# Side-chain choices in a minibinder against cyclic pyranopterin monophosphate synthase

The starting design is a 68-residue minibinder that lays two helices against cyclic pyranopterin monophosphate synthase. Helix 1 runs along a target strand and the neighboring target helix, while helix 2 covers more of that helix and reaches nearby loops.

Target sequence: MPDSAKLTHLNDAGQPAMVDVGAKQPTRRVARARSRVVLGPEIMALMKEGDLPTRKGPVFQTAILAGIMGAKRTSELIPLCHPLGLDNCQVTIEVDGPDAVLIECTATVTGKTGVEMEALTGASVAALTIYDMCKALSHDILIQETRLVSKTGGKQDFHHAG

Starting binder sequence: SKKVMSDLLHELSAEITKLSPEQQMKLLGLVQESPDKLMKILAETGGDKKLIQKVKDDFRREFRKIEQ

A model of the two together, with the target as the first chain:
């Protein structure tokens, strides 16, 4: 029997909510992953103004966006990953020696689960996008090492001081 | 040296992350449609900061249209 004279507080979703002193709060969680793509020195020599121009568009800018889009869709690709609302996903691509680039994807969420799979997926999709946009220029393109570099905000895995 | 468009995408990464899939596809189109013009302007300016800032402002203006 609801008491019609009783007032409740509603959250942004229109549901009853209580003020719970000391209630568990989501933590800010950050994961960083990397992938290395060997393009060869001939392709790298085509760089202009920090990107590779192709008939399909600028390679690195396209791969950055594709990585962000891929990270957001991780649960559609990795069946046991639950959907997450990312706060941020940053993808960077830097030259790594005369023949390769290094991709880094940093995913951020406020929540109770980590984002390492989102970071790995973002780096992977960016790498595949570079491969796809450059494949007419070489059959020797190599995606070497996709790996997790760091994560923070989980249970005491590492310190955030720095 | 600076990568103007990559810097912009980095500066806007939180906003880009929040875009809907449809908005992200529009942003991809903007990046692909503009790159030859942007790259020509950057090469021709020789690093002229005033012209580079104008290119950044034009891109942000188009990005805000996508957000709406």
């Amino acid at each position: 029997m609801p008491d019609s004279a009783k007032l409740t507080h509603l959250n942004d979703a229109g549901q009853p909510a209580m003020v719970d002193v000391g209630a568990k709060q989501p933590t800010r969680r950050v994961a960083r992953a990397r992938s290395r793509v060997v393009l060869g020195p001939e392709i790298m020599a085509l760089m202009k103004e920090g990107d590779l121009p192709t008939r399909k568009g600028p390679v690195f800018q396209t791969a950055i966006l594709a990585g962000i889009m891929g990270a957001k869709r991780t649960s559609e690709l990795i069946p046991l990953c639950h959907p997450l609302g990312l706060d941020n996903c940053q993808v960077t691509i830097e030259v790594d020696g005369p023949d390769a680039v290094l991709i880094e994807c940093t995913a951020t969420v406020t929540g109770k689960t980590g984002v390492e799979m989102e970071a790995l997926t973002g780096a992977s999709v960016a790498a595949l996008t570079i491969y796809d946009m450059c494949k007419a220029l070489s059959h020797d393109i190599l995606i070497q090492e996709t790996r997790l570099v760091s994560k923070t905000g989980g249970k005491q895995d590492f310190h955030h001081a720095g | 040296s600076k990568k103007v468009m990559s810097d912009l995408l980095h500066e806007l990464s939180a906003e880009i992350t929040k875009l809907s899939p449809e908005q992200q596809m529009k942003l991809l189109g903007l990046v692909q449609e503009s790159p030859d013009k942007l790259m020509k302007i950057l090469a021709e300016t020789g690093g002229d900061k005033k012209l580079i800032q104008k290119v950044k402002d034009d891109f942000r203006r188009e990005f805000r249209k996508i957000e709406q």

Binder residues L9, I16, L27, L28 and V31 gather around target L65. Beside this hydrophobic cluster, binder H10, S13, A14, T17 and K18 form hydrogen bonds along the target's L86 to Q90 stretch.

All structures and binding outcomes here are computational estimates, and none has been measured. Each variant mutates the incumbent, meaning the best binder so far, and is ranked against it.

## Helix 1 and the edges of the interface

Q32D ranks worse than the starting design. Binder Q32 hydrogen-bonds to the backbone of target K56. Aspartate is shorter and adds a negative charge, either of which might suit this loop poorly, but the variant has no reliable pose in which to check.

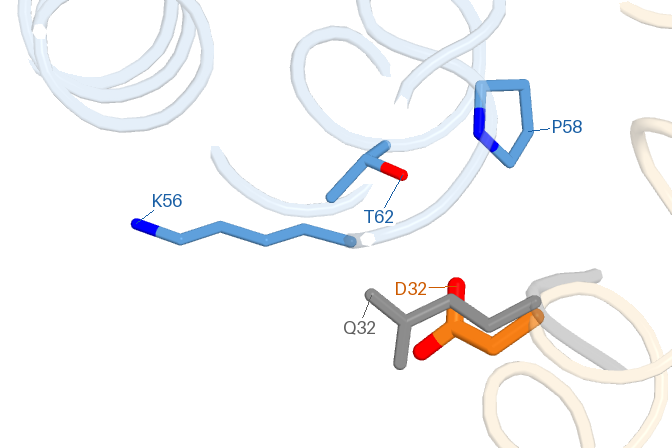
Q32D overlaid near target K56, P58 and T62, with the old side chain gray, the new one orange and target residues blue. The close-ups each come from a single predicted structure, whose polar contacts are dashed; only those that persist from model to model count as bonds in the text.

A14V+L19Y is predicted to be deleterious. Binder A14 and L19 use their backbones to hydrogen-bond with target N88 and K72, respectively. Larger side chains could disturb that close approach, and valine is less comfortable in a helix than alanine. The pose is uncertain, and neither mutation can be singled out.

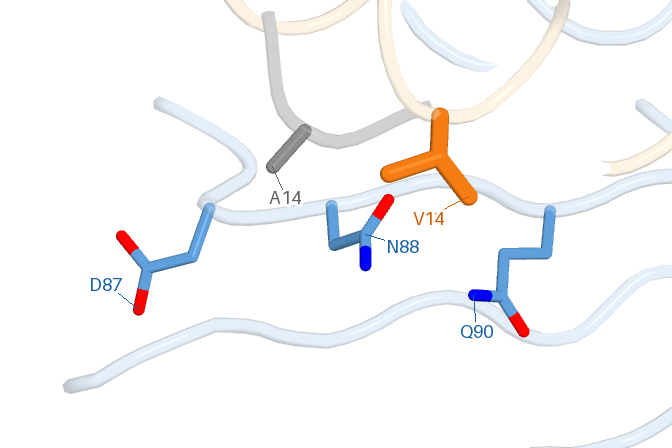
A14V in an overlay with target D87, N88 and Q90.

L9F+L19F ranks worse. Binder L9 nestles against target Q61, I64 and L65, while the L19 backbone holds target K72. Both replacements remain hydrophobic, so ring size or shape is a plausible problem, although the new contacts cannot be assigned with confidence.

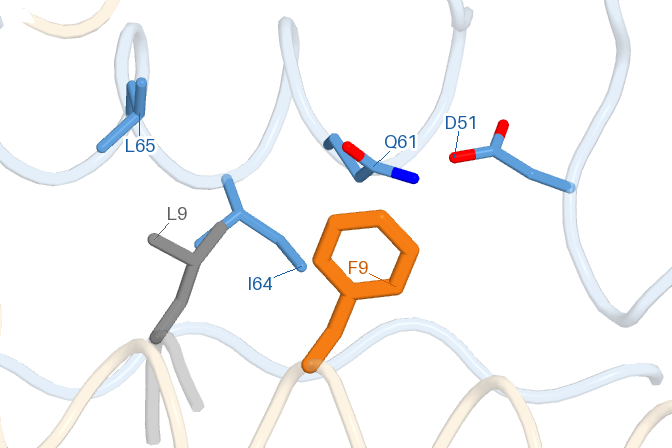
L9F superimposed among target D51, Q61, I64 and L65.

K18N is predicted to be deleterious. Binder K18 donates a hydrogen bond to the backbone of target L86. Asparagine can also donate, but lacks lysine's reach and its positive charge beside target D87. Either loss could matter, and the modelled placement is too uncertain to decide.

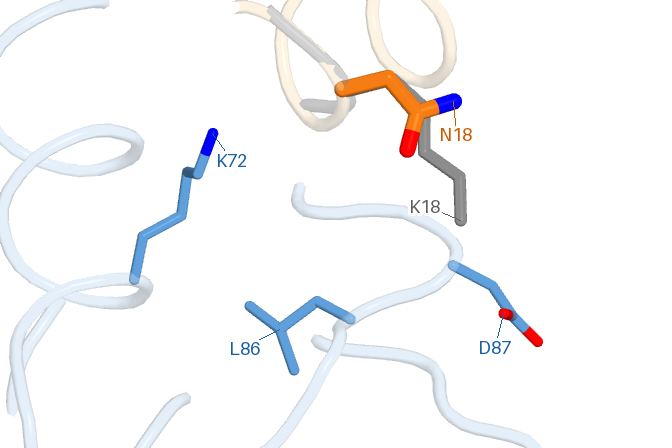
K18N beside target K72, L86 and D87.

L9R+K18N also ranks worse, and gives no dependable pose. K18N is already unfavorable alone, so the arginine's share is unknown. Replacing binder L9 with a charged residue next to target I64 and L65 would, however, be expected to carry a desolvation cost.

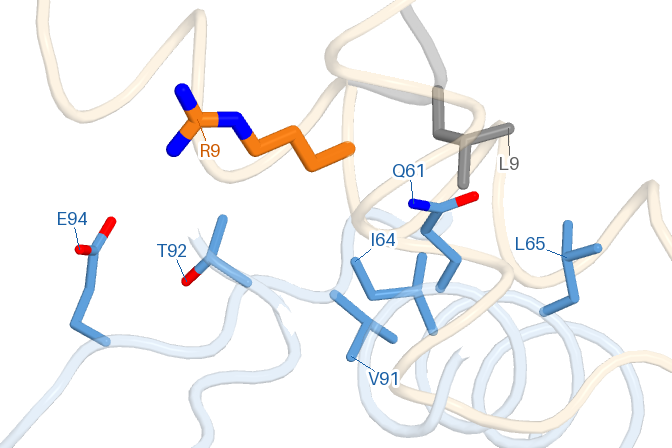
L9R overlaid near target Q61, I64, L65, V91, T92 and E94.

M5S is predicted to be deleterious. Binder M5 rests against target Q61, and serine offers much less surface with which to do so. Lost packing is a reasonable inference, though where this variant sits is unresolved.

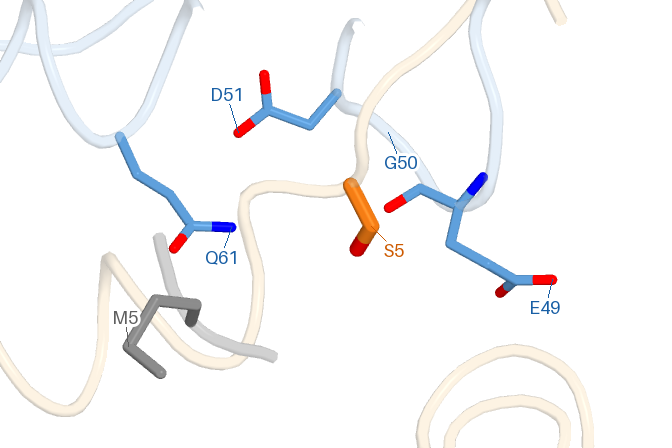
M5S in an overlay with target E49, G50, D51 and Q61.

S13R+K18F ranks worse. The small binder S13 hydrogen-bonds to target N88 and Q90, where arginine may be too bulky. Phenylalanine cannot reproduce the side-chain bond from binder K18 to target L86. Without a trustworthy pose, both explanations stay open.

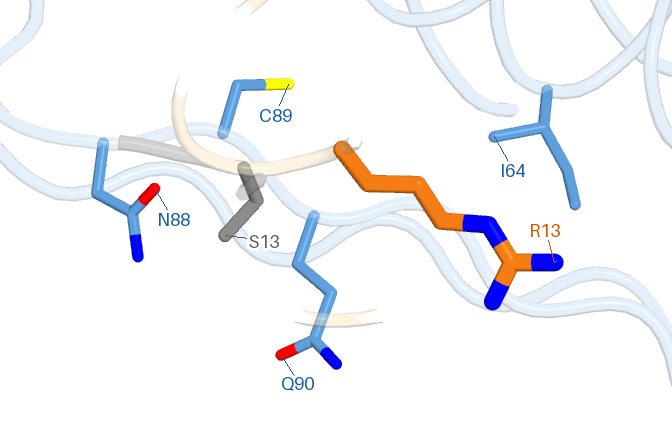
S13R next to target I64, N88, C89 and Q90.

L9I is predicted to be deleterious, and its docking is uncertain. Isoleucine matches leucine in size but branches closer to the backbone. This suggests that binder L9 fits target Q61, I64 and L65 through its particular shape as well as its hydrophobicity.

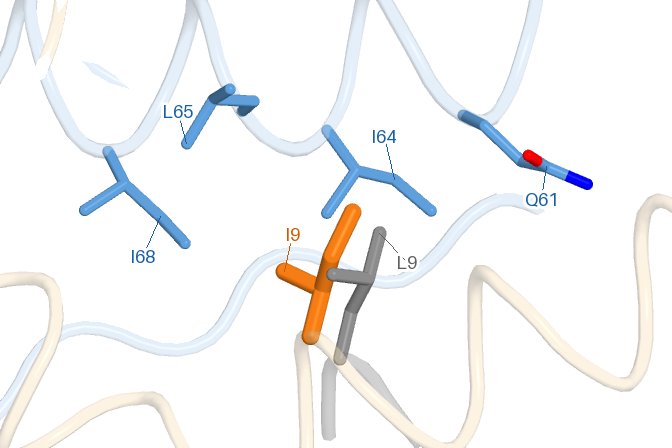
L9I with target Q61, I64, L65 and I68.

M5Q+K18V ranks worse. Glutamine makes the binder residue lying on target Q61 more polar, and valine removes the amine that bonds to target L86. The result agrees with the earlier mutations at both positions, but no credible pose emerges and their effects cannot be separated.

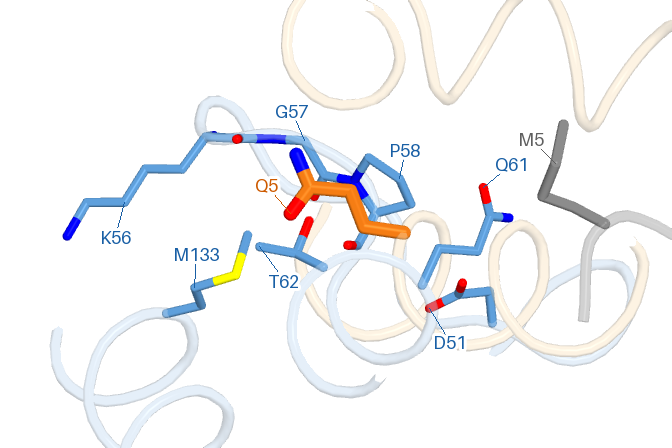
M5Q superimposed near target D51, K56, P58, Q61 and T62.

I16L is predicted to be deleterious. Binder I16 sits against target L65 and I68, while the leucine cannot be placed reliably. This is the reverse of the L9I swap, so each site appears to have its own preference for branching.

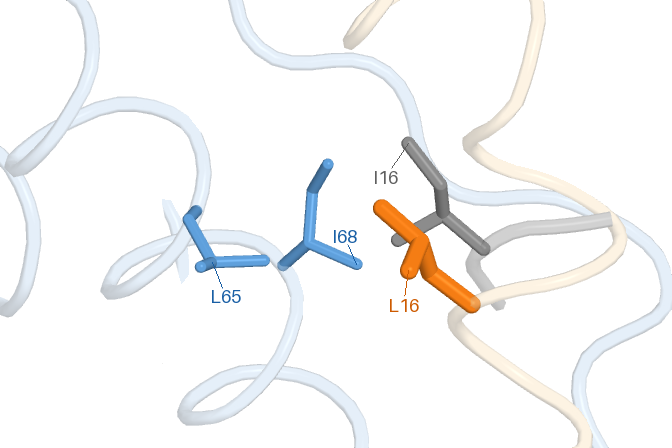
I16L facing target L65 and I68.

K3E+M39D ranks worse, leaving the starting design as the incumbent. Binder K3 contacts target G50 and hydrogen-bonds to the backbone of target I93, while binder M39 lies against target K48 and E49. The added acids might be repelled by target E49 and E94, but the pose is too doubtful to confirm that.

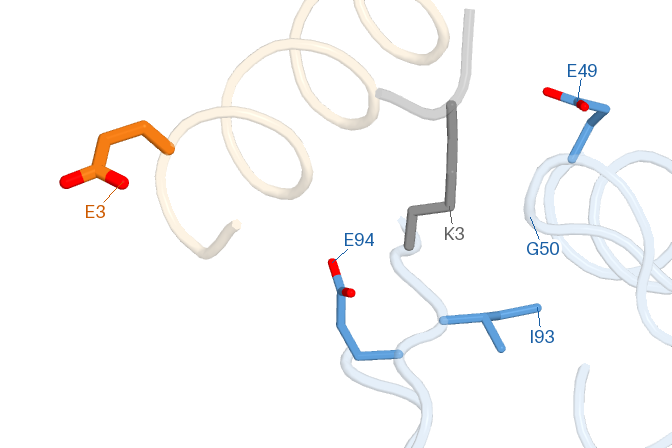
K3E overlaid beside target E49, G50, I93 and E94.

## Along helix 2

L42Q is predicted to be strongly beneficial and becomes the incumbent. Binder L42 only grazes target E49, whereas Q42 packs against it, and a polar amide is plausibly a better neighbor for a carboxylate. Binder K2 also gains a backbone-to-backbone hydrogen bond with target G50. Meanwhile, binder Q32 loses its bond to target K56, and binder M39 comes away from target K48 and E49. These mixed changes do not fully explain so large a gain.

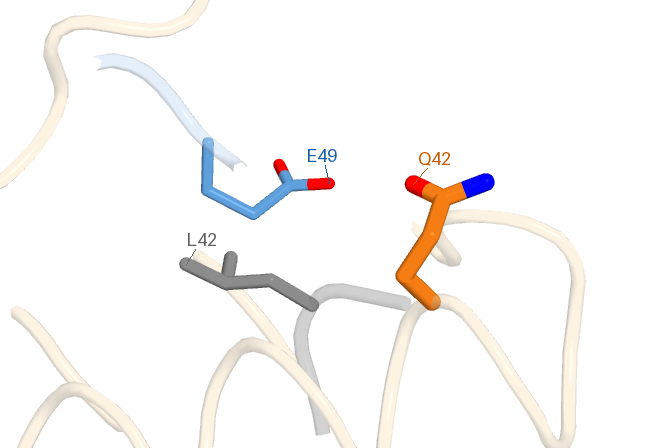
L42Q beside target E49, with the two designs overlaid.

Q24D+Q32H ranks better still, and both mutations are carried forward with L42Q. Binder D24 keeps the packing that glutamine had with target M69 and adds a salt bridge to target K72. At position 32, where the incumbent's glutamine only skims the surface, histidine lies against target P58 and hydrogen-bonds to target T62 and the K56 backbone.

Nearby, target K72 trades a bond with the binder's T17 backbone for one with its I16 backbone, and binder K18 loses packing against target D87. Both mutations add sensible contacts, so the credit belongs to the pair.

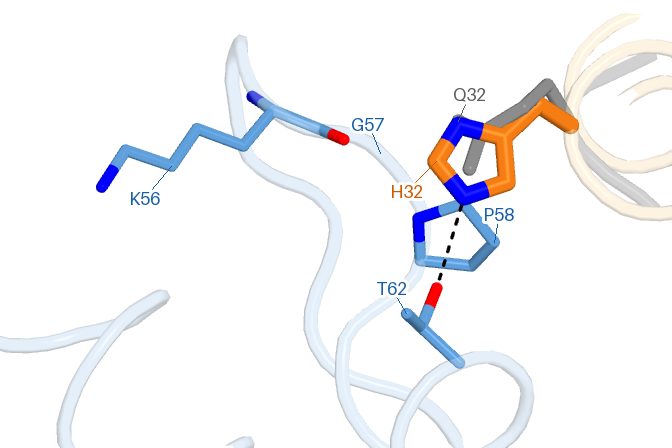
Q32H among target K56, G57, P58 and T62.

L27W ranks far worse than the new incumbent. Leucine and tryptophan both pack against target L65, so the contacts alone do not explain the drop. The large indole may fit poorly among the other binder side chains surrounding that residue.

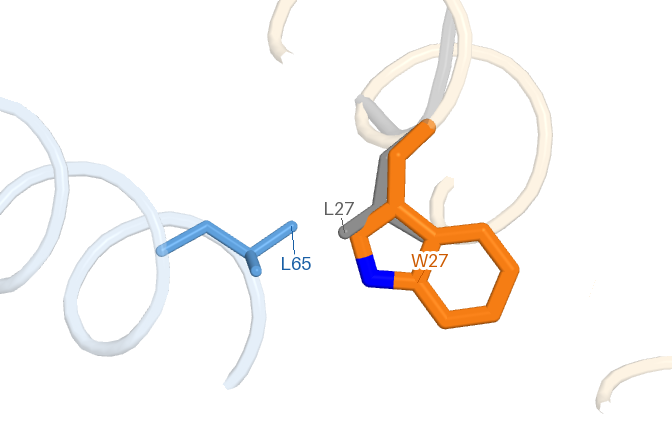
L27W against target L65.

## Around the target strand and central helix

M5T+S13D is predicted to be strongly deleterious. Binder T5 gives up methionine's packing on target Q61 and only brushes target G50, I64 and I93. Binder D13 retains serine's contacts with target Q90 but loses the hydrogen bond to target N88.

The binder's N-terminus also rearranges: K2 gains a backbone bond to target V95, V4 meets target M47 and F60, and K3 loses a salt bridge to target E94. Binder Q42 no longer packs against target E49. The new contacts apparently fail to offset the losses, though either mutation could be responsible.

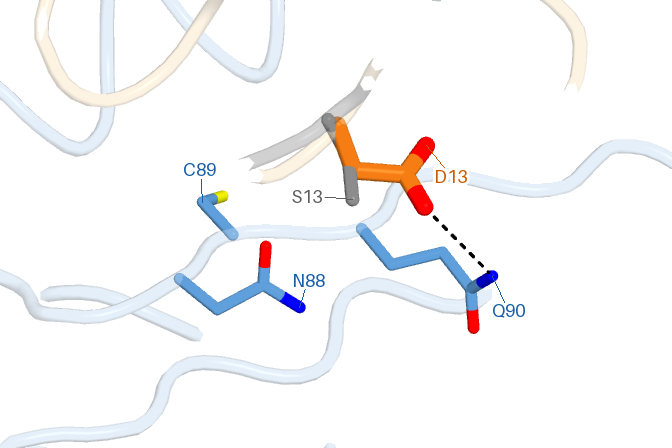
S13D alongside target N88, C89 and Q90.

L19E+H32L ranks far worse, and the binder shifts on the target. Binder E19 preserves the backbone bond to target K72. Binder L32 loses histidine's bonds to target K56 and T62 and makes only glancing contact with target P58. Losing that polar anchor is a plausible cause, but the charge introduced at position 19 may also contribute.

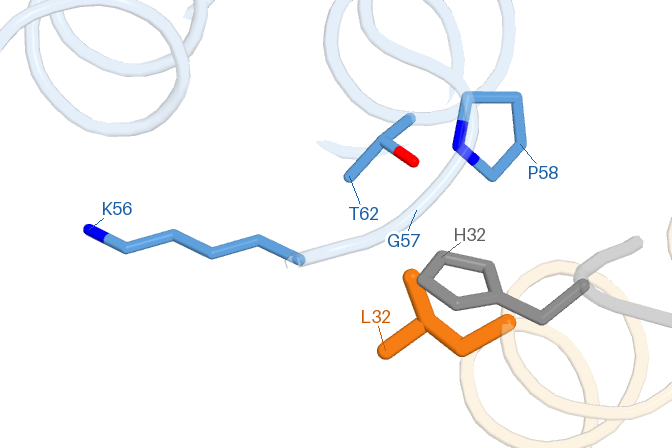
H32L near target K56, G57, P58 and T62.

I16E is predicted to be deleterious. The backbone bond to target K72 survives, but the packing against target L65 and I68 disappears. Binder D24 picks up a salt bridge to target R73, which seems insufficient compensation. Together with I16L, this points to a site that favors both nonpolar character and isoleucine's shape.

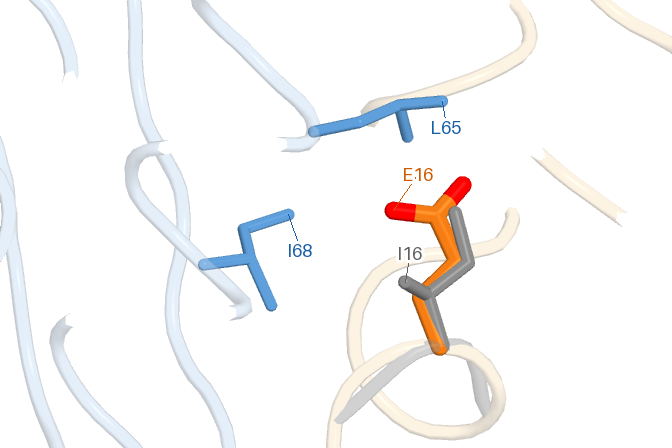
I16E beside target L65 and I68.

S6I+P35S is predicted to be beneficial, and both mutations join the incumbent. Binder S6 hardly reaches target Q61 and I64, whereas I6 packs against target I64, extending the hydrophobic cluster. Binder S35 surrenders most of proline's contact with target P58. Elsewhere, binder H10 gains a backbone hydrogen bond to target Q90, and binder D24 adds a salt bridge to target R73. The extra packing could explain the gain, but so could relieving helix 2 of a proline.

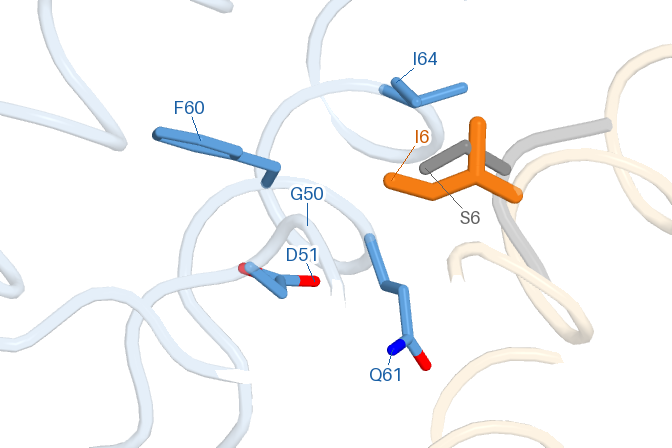
S6I among target G50, D51, F60, Q61 and I64.

## The start of helix 2

P21Q+D24R ranks far worse, with no convincing placement on the target. In the incumbent, binder P21 rests on target R73, and binder D24 forms salt bridges with target K72 and R73. Arginine would put a positive charge against that basic pair, making repulsion a likely factor, although replacing the proline may matter too.

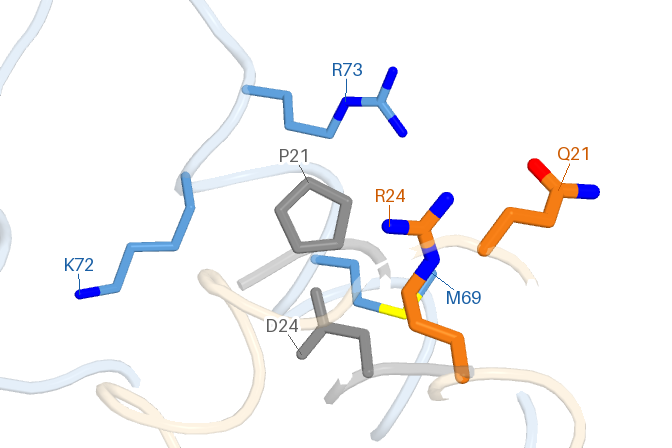
D24R and P21Q with target M69, K72 and R73.

## The interface as a whole

The best design is S6I+Q24D+Q32H+P35S+L42Q. It ranks far better than the start, and its interface is predicted with confidence.

Final binder sequence: SKKVMIDLLHELSAEITKLSPEQDMKLLGLVHESSDKLMKIQAETGGDKKLIQKVKDDFRREFRKIEQ

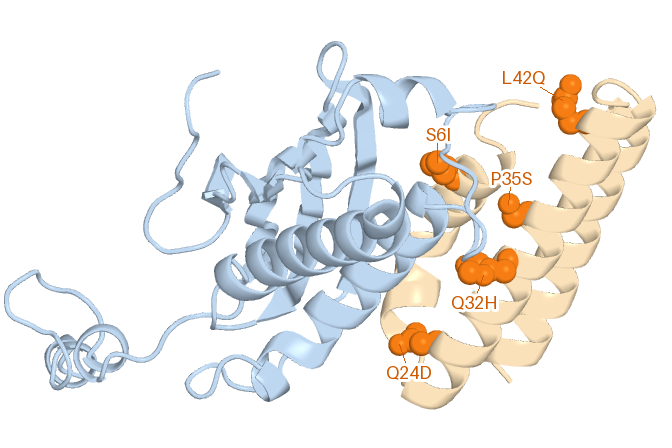
The final complex, with the target pale blue, the binder pale orange and side chains that differ from the start shown as orange spheres.

The predictions favor a closely fitted aliphatic surface over target I64, L65 and I68, supplied by binder I6, L9, I16, L27, L28 and V31, with binder M5 covering target Q61. Shape appears important here, since even exchanging leucine and isoleucine at binder position 9 or 16 ranks worse. Along the target strand, the favored design keeps a small polar S13 and a long, positive K18, which bonds to the backbone of target L86 and pairs with target D87.

Around that center, the predictions favor complementary polar residues: glutamine at binder position 42 against target E49, aspartate at 24 facing target K72 and R73, and histidine at 32 meeting target P58 and T62. Of the retained mutations, only L42Q is assessed alone, and the others are supported as pairs.

The predictions argue against bulky rings or charges in the hydrophobic cluster, shortening binder M5 and replacing binder K18. They also disfavor aspartate at binder position 32 and, on evidence from paired mutations, leucine at 32, charged residues at 13 and a positive charge at 24.